# Nanobody substitutions against an AraC/XylS-type helix-turn-helix protein

A lone glutamate stands out on the surface examined here, the only acidic side chain in a mostly helical patch of aromatic, aliphatic and polar residues. It belongs to the target, an HTH araC/xylS-type domain-containing protein from Prevotellaceae, of which the sequence below may be just one domain. The binder is a nanobody (VHH) of 120 residues.

Target sequence: MQRNPQYRPDEVKSYRVRELFNRFMMLMERDFKLSRDVNYYASLMNISPKYLTNIVRQVTGHTPKVIIDQYVILQVKMQLRRTSQSIKELAWEYHFADASFFCRYFKKHTGQTPQEVRQ

Starting nanobody: QVQLQESGGGLVQAGGSLRLSCAASGSIFLIIAMGWYRQAPGKQRELVAAIRFSGRTKYANSVKGRFTISRDNAANTVYLQMNSLKPEDTAVYYCNVETLNLGPGRPNYWGQGTQVTVSS

Structure prediction before any mutation:
């Protein structure tokens, strides 16, 4: 409800930001294995990557790239511990160019190789 | 640190209703999932219901149509509305919260549990 009959612009902006953030989260939860590209998600939302970045920063204080990478890493860690999938199979499932790139990505974000986390 | 405050358990007659709440507080980046597990004496802990930040839900088959999970993302609180309770629903109910971590830390937090007892 408005504080008077007139519409409050800051309330509309906050609601719109929250709505778009929820939509980003829903799309990311659906497609995290297919794409880690911020442009992919912004395109699905019919907004610019810059605007998406502003929205995610307003809600979380972090970029969409950080959110996506953290979610992917969480999911990969769970699969490493709960399945016997090979590193090559995981790289393919998450659409990495190859196992070498996947291992470099994982070590960059965790400080460990996938083999070390599995041990 | 993340702390979980559970409430709403107790003793109820079969056919009755209870509403569980779990509020998360502390140093929270983002809660991506919240849910309820239960454990009856001598049994393994089992998932009852879970809800993701997006609103997507999952239910154990034994509670579908009787229990409803919901969350208030602004309050970091999850609710479980339990209707048509049966004696076999008697258990300790545990809140679970999955977070996104930006550094070292635990991805999951558990509540201390709240007793639900359903009598004939």
């Amino acid at each position: 409800m408005q504080r008077n009959p007139q519409y409050r612009p800051d309330e509309v902006k906050s609601y719109r930001v929250r709505e778009l953030f929820n939509r980003f989260m829903m799309l990311m939860e659906r497609d995290f294995k297919l794409s880690r590209d911020v442009n992919y998600y912004a395109s699905l939302m019919n907004i610019s990557p810059k605007y998406l970045t502003n929205i995610v920063r307003q809600v979380t204080g972090h970029t969409p790239k950080v959110i996506i990478d953290q979610y992917v890493i969480l999911q990969v860690k769970m699969q490493l511990r709960r399945t016997s999938q090979s590193i090559k199979e995981l790289a393919w499932e998450y659409h990495f160019a190859d196992a070498s790139f996947f291992c470099r990505y994982f070590k960059k974000h965790t400080g460990q190789t996938p083999q070390e986390v599995r041990q | 640190q993340v702390q979980l405050q559970e409430s709403g358990g107790g003793l109820v007659q079969a056919g009755g209703s209870l509403r569980l709440s779990c509020a998360a507080s502390g140093s929270i980046f983002l809660i991506i999932a919240m849910g309820w597990y239960r454990q009856a004496p001598g049994k393994q802990r089992e998932l009852v219901a879970a809800i993701r930040f997006s609103g997507r839900t999952k239910y154990a088959n034994s509670v579908k149509g009787r229990f409803t999970i919901s969350r208030d993302n602004a309050a970091n609180t999850v609710y479980l509305q339990m209707n048509s309770l049966k004696p076999e629903d008697t258990a300790v109910y545990y809140c679970n919260v999955e977070t996104l971590n930006l550094g070292p830390g635990r991805p999951n937090y558990w509540g201390q549990g709240t007793q639900v007892t359903v009598s004939s």

The effect of each substitution is inferred from modelling the complex, so all structures and outcomes are computed, not measured. Residues are numbered sequentially along each chain, without an antibody numbering scheme.

Each candidate is built from the best design so far, the incumbent, and compared with it. The first incumbent is the starting nanobody, which cannot be placed on the target with any confidence.

## Candidate 1: L100F

L100F, in the binder's CDR3, leaves the ranking about where it was. Phenylalanine keeps the position hydrophobic while replacing a branched side chain with a larger, flat ring. Neither version has a dependable position on the target, so there are no contacts to compare. The incumbent keeps Leu100.

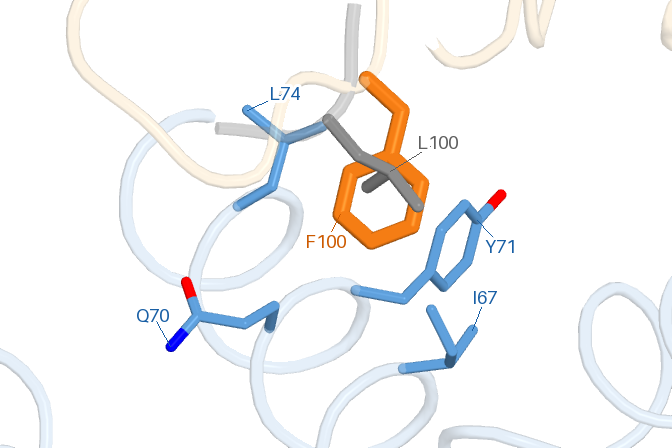
L100F with target Ile67, Gln70, Tyr71 and Leu74; in the close-ups, the old side chain is gray, the new one orange and target residues blue. Throughout, dashed lines are the polar contacts of just the one model drawn; only those that persist from model to model count as bonds in the text.

## Candidate 2: F53P and N101S

Pairing F53P in CDR2 with N101S in CDR3 is predicted to destabilize the complex. Proline removes an aromatic ring and restricts the backbone, while serine shortens a polar side chain. The binder's placement remains uncertain, and this pair alone cannot show which substitution is responsible. Both are dropped.

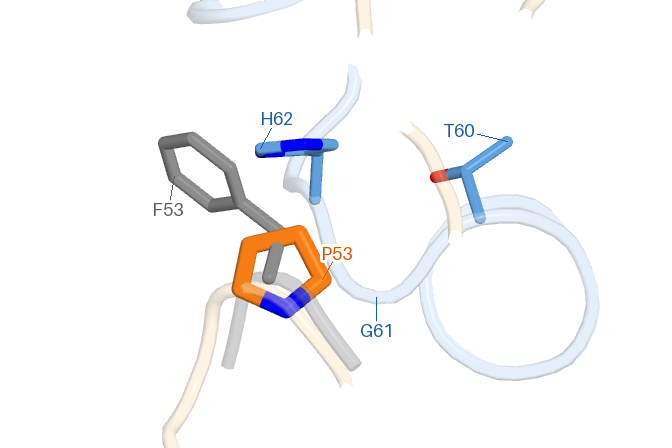
F53P with target Thr60, Gly61 and His62, the old binder laid onto the new pose.

## Candidate 3: S54N

With S54N in CDR2, the candidate ranks worse. Serine and asparagine can both form hydrogen bonds, but the amide is bulkier and holds its polar atoms farther from the backbone. The position may prefer the smaller group, although no trustworthy contacts exist to support that reading. Ser54 stays.

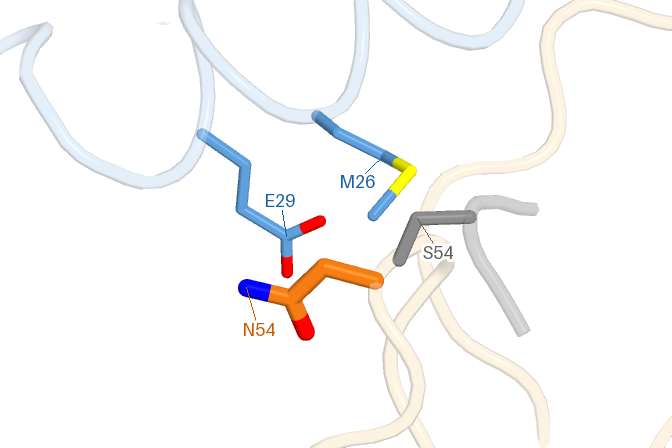
S54N with target Met26 and Glu29.

## Candidate 4: F53P

On its own, F53P gives a predicted loss. The proline is therefore unfavorable without any help from N101S. The pose is still unresolved, but the chemistry suggests possible causes: CDR2 loses a broad hydrophobic surface, a backbone NH and some freedom to bend. The incumbent is unchanged.

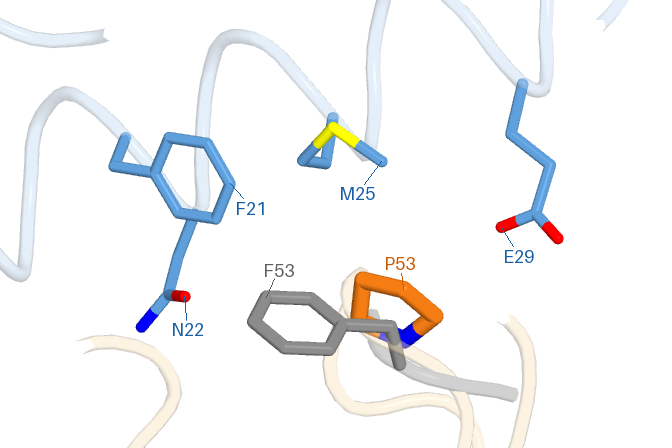
F53P with target Phe21, Asn22, Met25 and Glu29.

## Candidate 5: L100V

The CDR3 substitution L100V ranks worse than the incumbent. Valine is a carbon shorter than leucine and branches closer to the backbone. Since phenylalanine is tolerated here, reach may matter as well as hydrophobicity, though neither model settles on a binding mode that could confirm it. Leucine is retained.

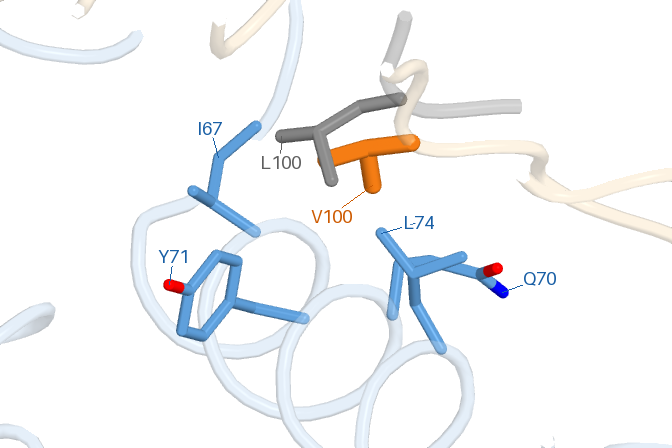
L100V with target Ile67, Gln70, Tyr71 and Leu74.

## Candidate 6: R52H

A predicted loss follows from R52H in CDR2. A long, flexible, positively charged side chain gives way to a compact and mostly neutral ring. The binder is not reliably docked before or after, so contacts offer no explanation. Arg52 remains.

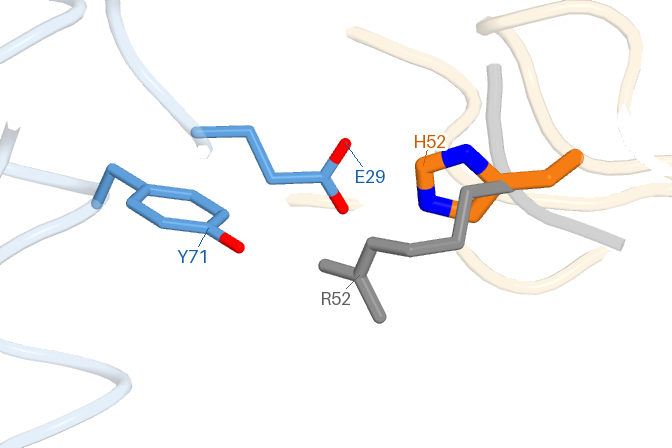
R52H with target Glu29 and Tyr71.

## Candidate 7: L102M and P107T

Together, L102M and P107T in CDR3 make no appreciable difference to the ranking. Methionine is a more flexible hydrophobic residue of about leucine's size, and threonine lifts the backbone constraint of proline. The nanobody still finds no convincing place on the target, and neither substitution is kept.

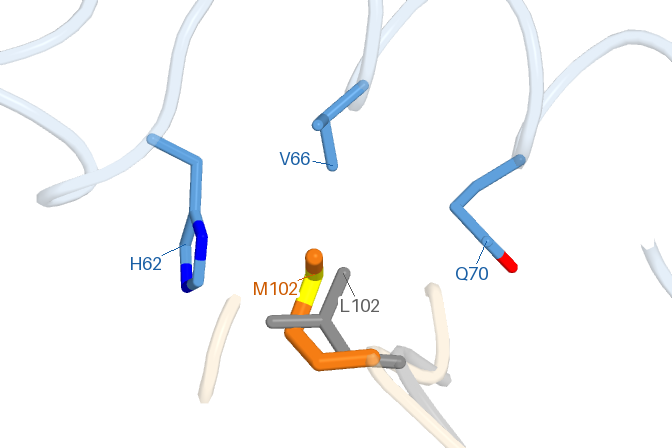
L102M with target His62, Val66 and Gln70.

## Candidate 8: E98L

E98L, near the base of CDR3, is predicted to stabilize the complex by a large margin. For the first time the nanobody takes up a well-defined position, with its Leu98 resting against target Leu74.

A glutamate in that spot would press a carboxylate against a hydrocarbon side chain, giving up water without gaining a polar partner. Leucine probably removes this penalty and adds hydrophobic contact. Nearby, binder Leu100 lies against target Tyr71, while CDR2 meets target Glu29. This candidate becomes the incumbent.

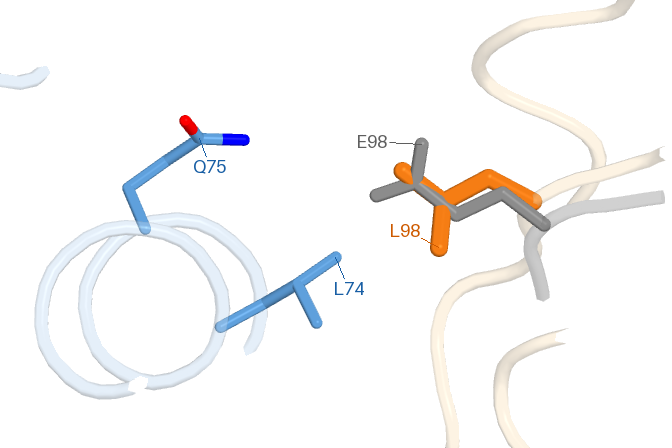
E98L with target Leu74 and Gln75.

## Candidate 9: L100Y

Introducing L100Y into CDR3 brings a large predicted loss. In the incumbent, binder Leu100 sits against the ring of target Tyr71. With tyrosine in its place, the model no longer holds the nanobody in a defined orientation.

The rigid ring may not fit, or its hydroxyl may be buried without a partner. Phenylalanine was neutral here, but in a design that lacked a clear pose, so bulk and polarity cannot be separated as causes. Leu100 is kept.

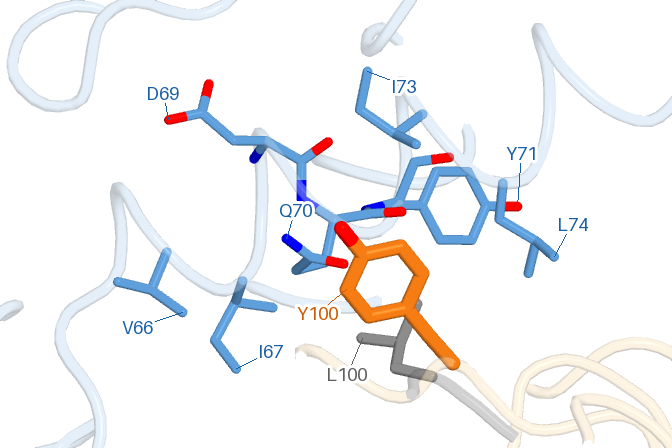
L100Y with target Val66, Ile67, Asp69, Gln70, Tyr71, Ile73 and Leu74, the variant laid onto the earlier design's pose.

## Candidate 10: G26L and R52K

The combination of G26L in CDR1 and R52K in CDR2 ranks level with the incumbent. Binder position 26 makes no lasting contact as either glycine or leucine. Binder Arg52 lies against target Glu29 and forms a salt bridge with it, whereas Lys52 keeps the contact without the bridge.

The ion pair thus appears dispensable, unless G26L conceals its loss. Neither substitution is carried forward.

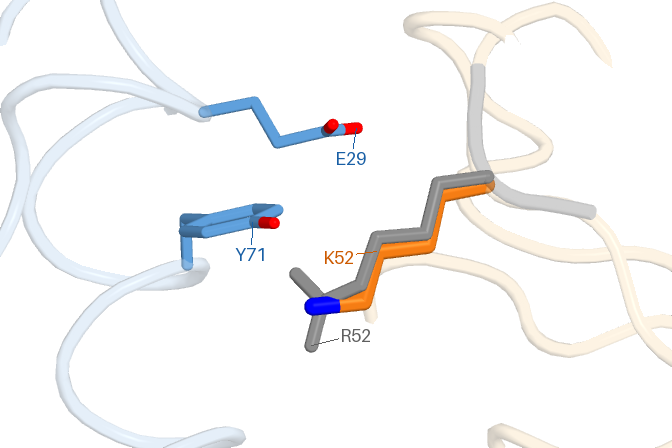
R52K with target Glu29 and Tyr71.

## Candidate 11: F29Y and P104A

F29Y in CDR1 and P104A in CDR3 together yield a predicted gain. Binder Phe29 leans on target Thr60. Tyr29 instead lies against target Arg18 and Val59 and forms a hydrogen bond with Arg18. Binder position 104 has no consistent contact before or after.

Tyrosine suits such a mixed surface, offering a ring for the nonpolar parts and a hydroxyl for polar ones. That makes F29Y the more visible explanation, but P104A could act through the shape of CDR3, and neither is tested alone. Both enter the incumbent.

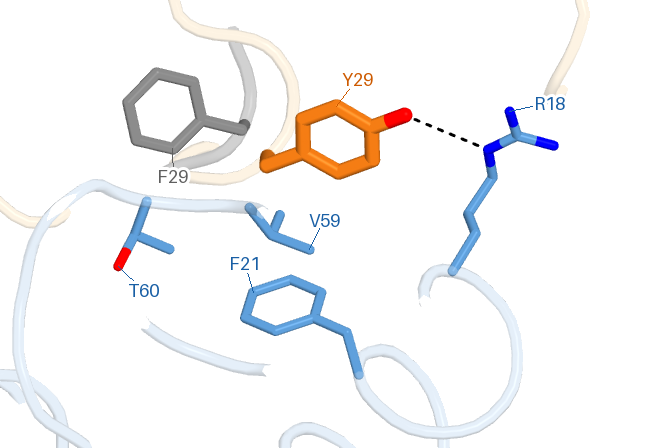
F29Y with target Arg18, Phe21, Val59 and Thr60.

## Candidate 12: S54D and L102T

S54D in CDR2, combined with L102T in CDR3, is predicted to destabilize the complex severely. In the incumbent, binder Ser54 hydrogen-bonds to target Glu29 through both side chain and backbone, and binder Leu102 nestles against target His62, Ile67 and Gln70. The candidate loses its defined pose.

Either substitution could be responsible. Aspartate brings a negative charge beside Glu29 and removes a hydroxyl donor, and the earlier loss with asparagine also fits a preference for serine. Threonine is shorter and more polar than leucine or the previously tolerated methionine, and may cover its patch poorly. Both are rejected.

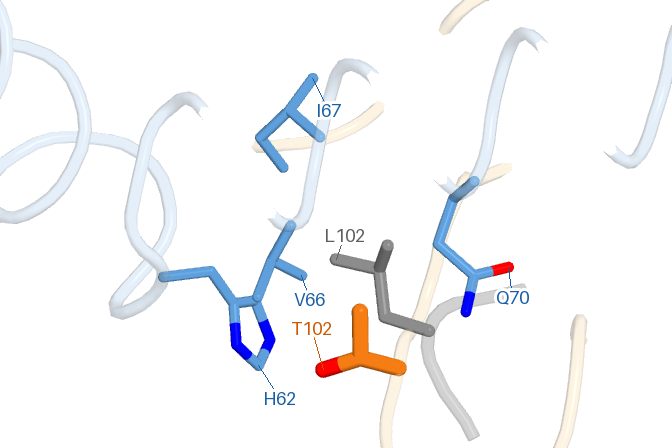
L102T with target His62, Val66, Ile67 and Gln70.

## Candidate 13: I28H and F53Y

With I28H in CDR1 and F53Y in CDR2, the design ranks better. Binder position 28 does not engage the target persistently in either form. Binder Phe53 lies across target Asn22, Met25 and Met26, with a backbone hydrogen bond to Glu29. Tyr53 preserves that bond, contacts target Phe21, Asn22 and Met25, and adds a hydrogen bond to Asn22.

The ring seems to keep its hydrophobic role while the hydroxyl gives the position a polar partner. This is a plausible source of the gain, although a contribution from His28 cannot be excluded. The pair is adopted as the new incumbent.

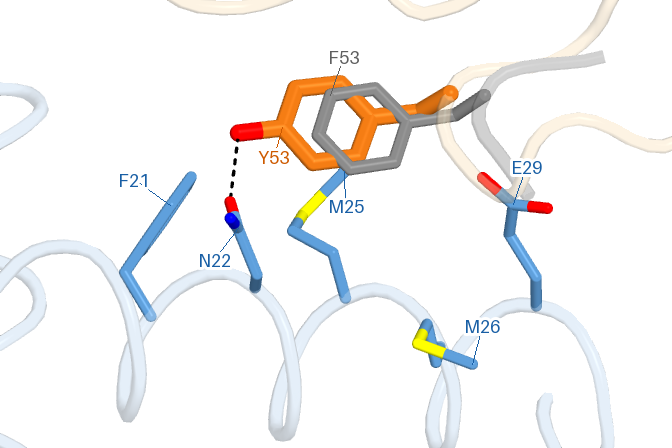
F53Y with target Phe21, Asn22, Met25, Met26 and Glu29.

## Candidate 14: Y53P and T99A

A steep predicted loss accompanies Y53P in CDR2 and T99A in CDR3. The model can no longer place the binder reliably. Binder Thr99 only grazes target Leu74 in the incumbent, whereas Tyr53 covers target Phe21, Asn22 and Met25 and hydrogen-bonds to Asn22 and Glu29.

Proline has neither the aromatic ring nor the hydroxyl, and its backbone nitrogen cannot donate a hydrogen bond. Because F53P alone also ranked worse, proline is the likelier cause, though the effect of T99A is unknown. The incumbent stands.

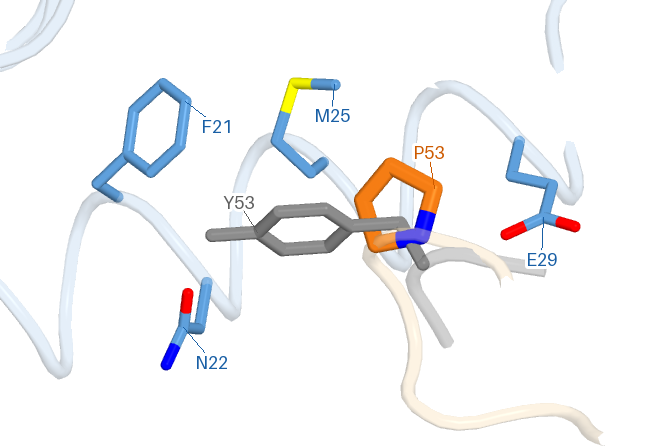
Y53P with target Phe21, Asn22, Met25 and Glu29.

## Candidate 15: S27R and L30Q

The CDR1 pair S27R and L30Q ranks far worse. Binder position 27 has no regular partner on the target as serine or arginine. Binder Gln30 touches target Phe21 and Met25, just as Leu30 does, so the identity of the contacts does not account for the loss.

Their chemistry may: a polar amide is a poor substitute for leucine against an aromatic ring and a methionine. An indirect effect of the added charge on Arg27 is also possible. Neither substitution is retained.

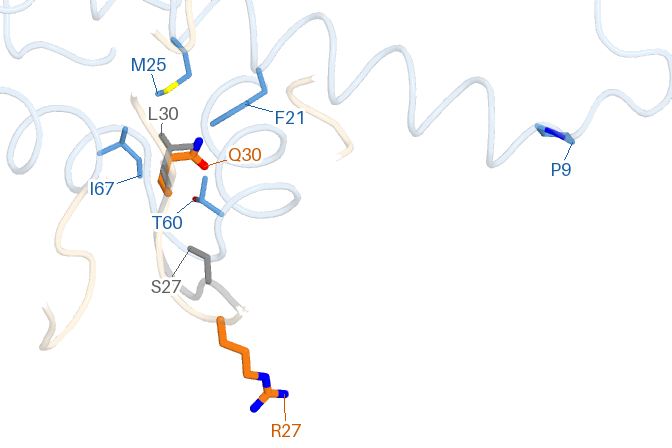
L30Q and S27R with target Pro9, Phe21, Met25, Thr60 and Ile67.

## Candidate 16: S27W and R52N

S27W in CDR1 with R52N in CDR2 produces neither a predicted gain nor a loss. Even the large Trp27 finds no stable contact. Binder Asn52 stays against target Glu29, as Arg52 does, and forms a hydrogen bond with it, while binder Ser54 picks up a contact with target Met26.

These additions do not improve the ranking. Position 52 seems to tolerate several polar side chains without needing a positive charge, although histidine fared worse in the starting design. The incumbent keeps Ser27 and Arg52.

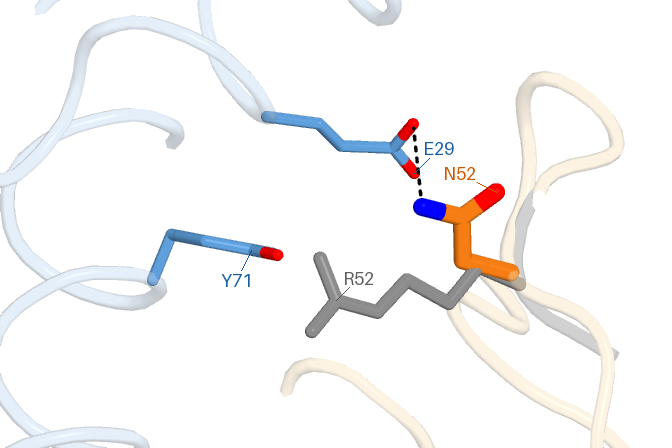
R52N with target Glu29 and Tyr71.

## The resulting design

The best design overall is candidate 13, which carries I28H, F29Y, F53Y, E98L and P104A. It ranks far better than the starting nanobody, and its predicted interface is of moderate confidence.

Final nanobody: QVQLQESGGGLVQAGGSLRLSCAASGSHYLIIAMGWYRQAPGKQRELVAAIRYSGRTKYANSVKGRFTISRDNAANTVYLQMNSLKPEDTAVYYCNVLTLNLGAGRPNYWGQGTQVTVSS

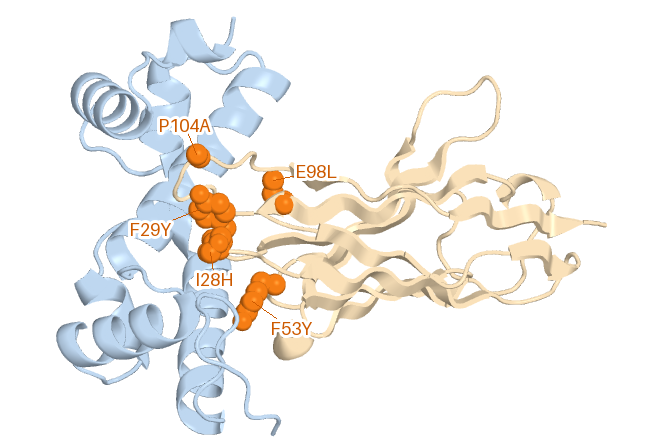
The whole final complex, with the target in pale blue, the binder in pale orange and side chains that differ from the start as orange spheres.

## What this target wants from a binder

The predictions favor hydrophobic side chains along the target's His62, Gln70, Tyr71 and Leu74. Binder Leu98, against Leu74, has the clearest support, since it alone produces a large predicted gain over glutamate. Binder Leu100 meets Gln70, Tyr71 and Leu74, Leu102 meets His62 and Gln70, and Ile32, never varied, adds contact with Tyr71.

On the helix running from target Phe21 to Glu29, the predictions favor nonpolar cover combined with hydrogen bonding. Binder Leu30 covers Phe21 and Met25, and Tyr53 shares that surface while bonding to Asn22. The backbone at position 53 and the small Ser54 hydrogen-bond to Glu29, with a more replaceable Arg52 alongside. Binder Tyr29 arrives with a gain, but its contact with target Arg18 is not among the steady contacts of the final model.

The predictions disfavor glutamate at binder position 98, valine or tyrosine at 100, proline at 53, asparagine at 54 and histidine at 52. Aspartate at 54, threonine at 102 and glutamine at 30 also look risky, though each is seen only in a losing pair. Larger side chains at 26 and 27, which make no steady contact with the target, show no predicted benefit.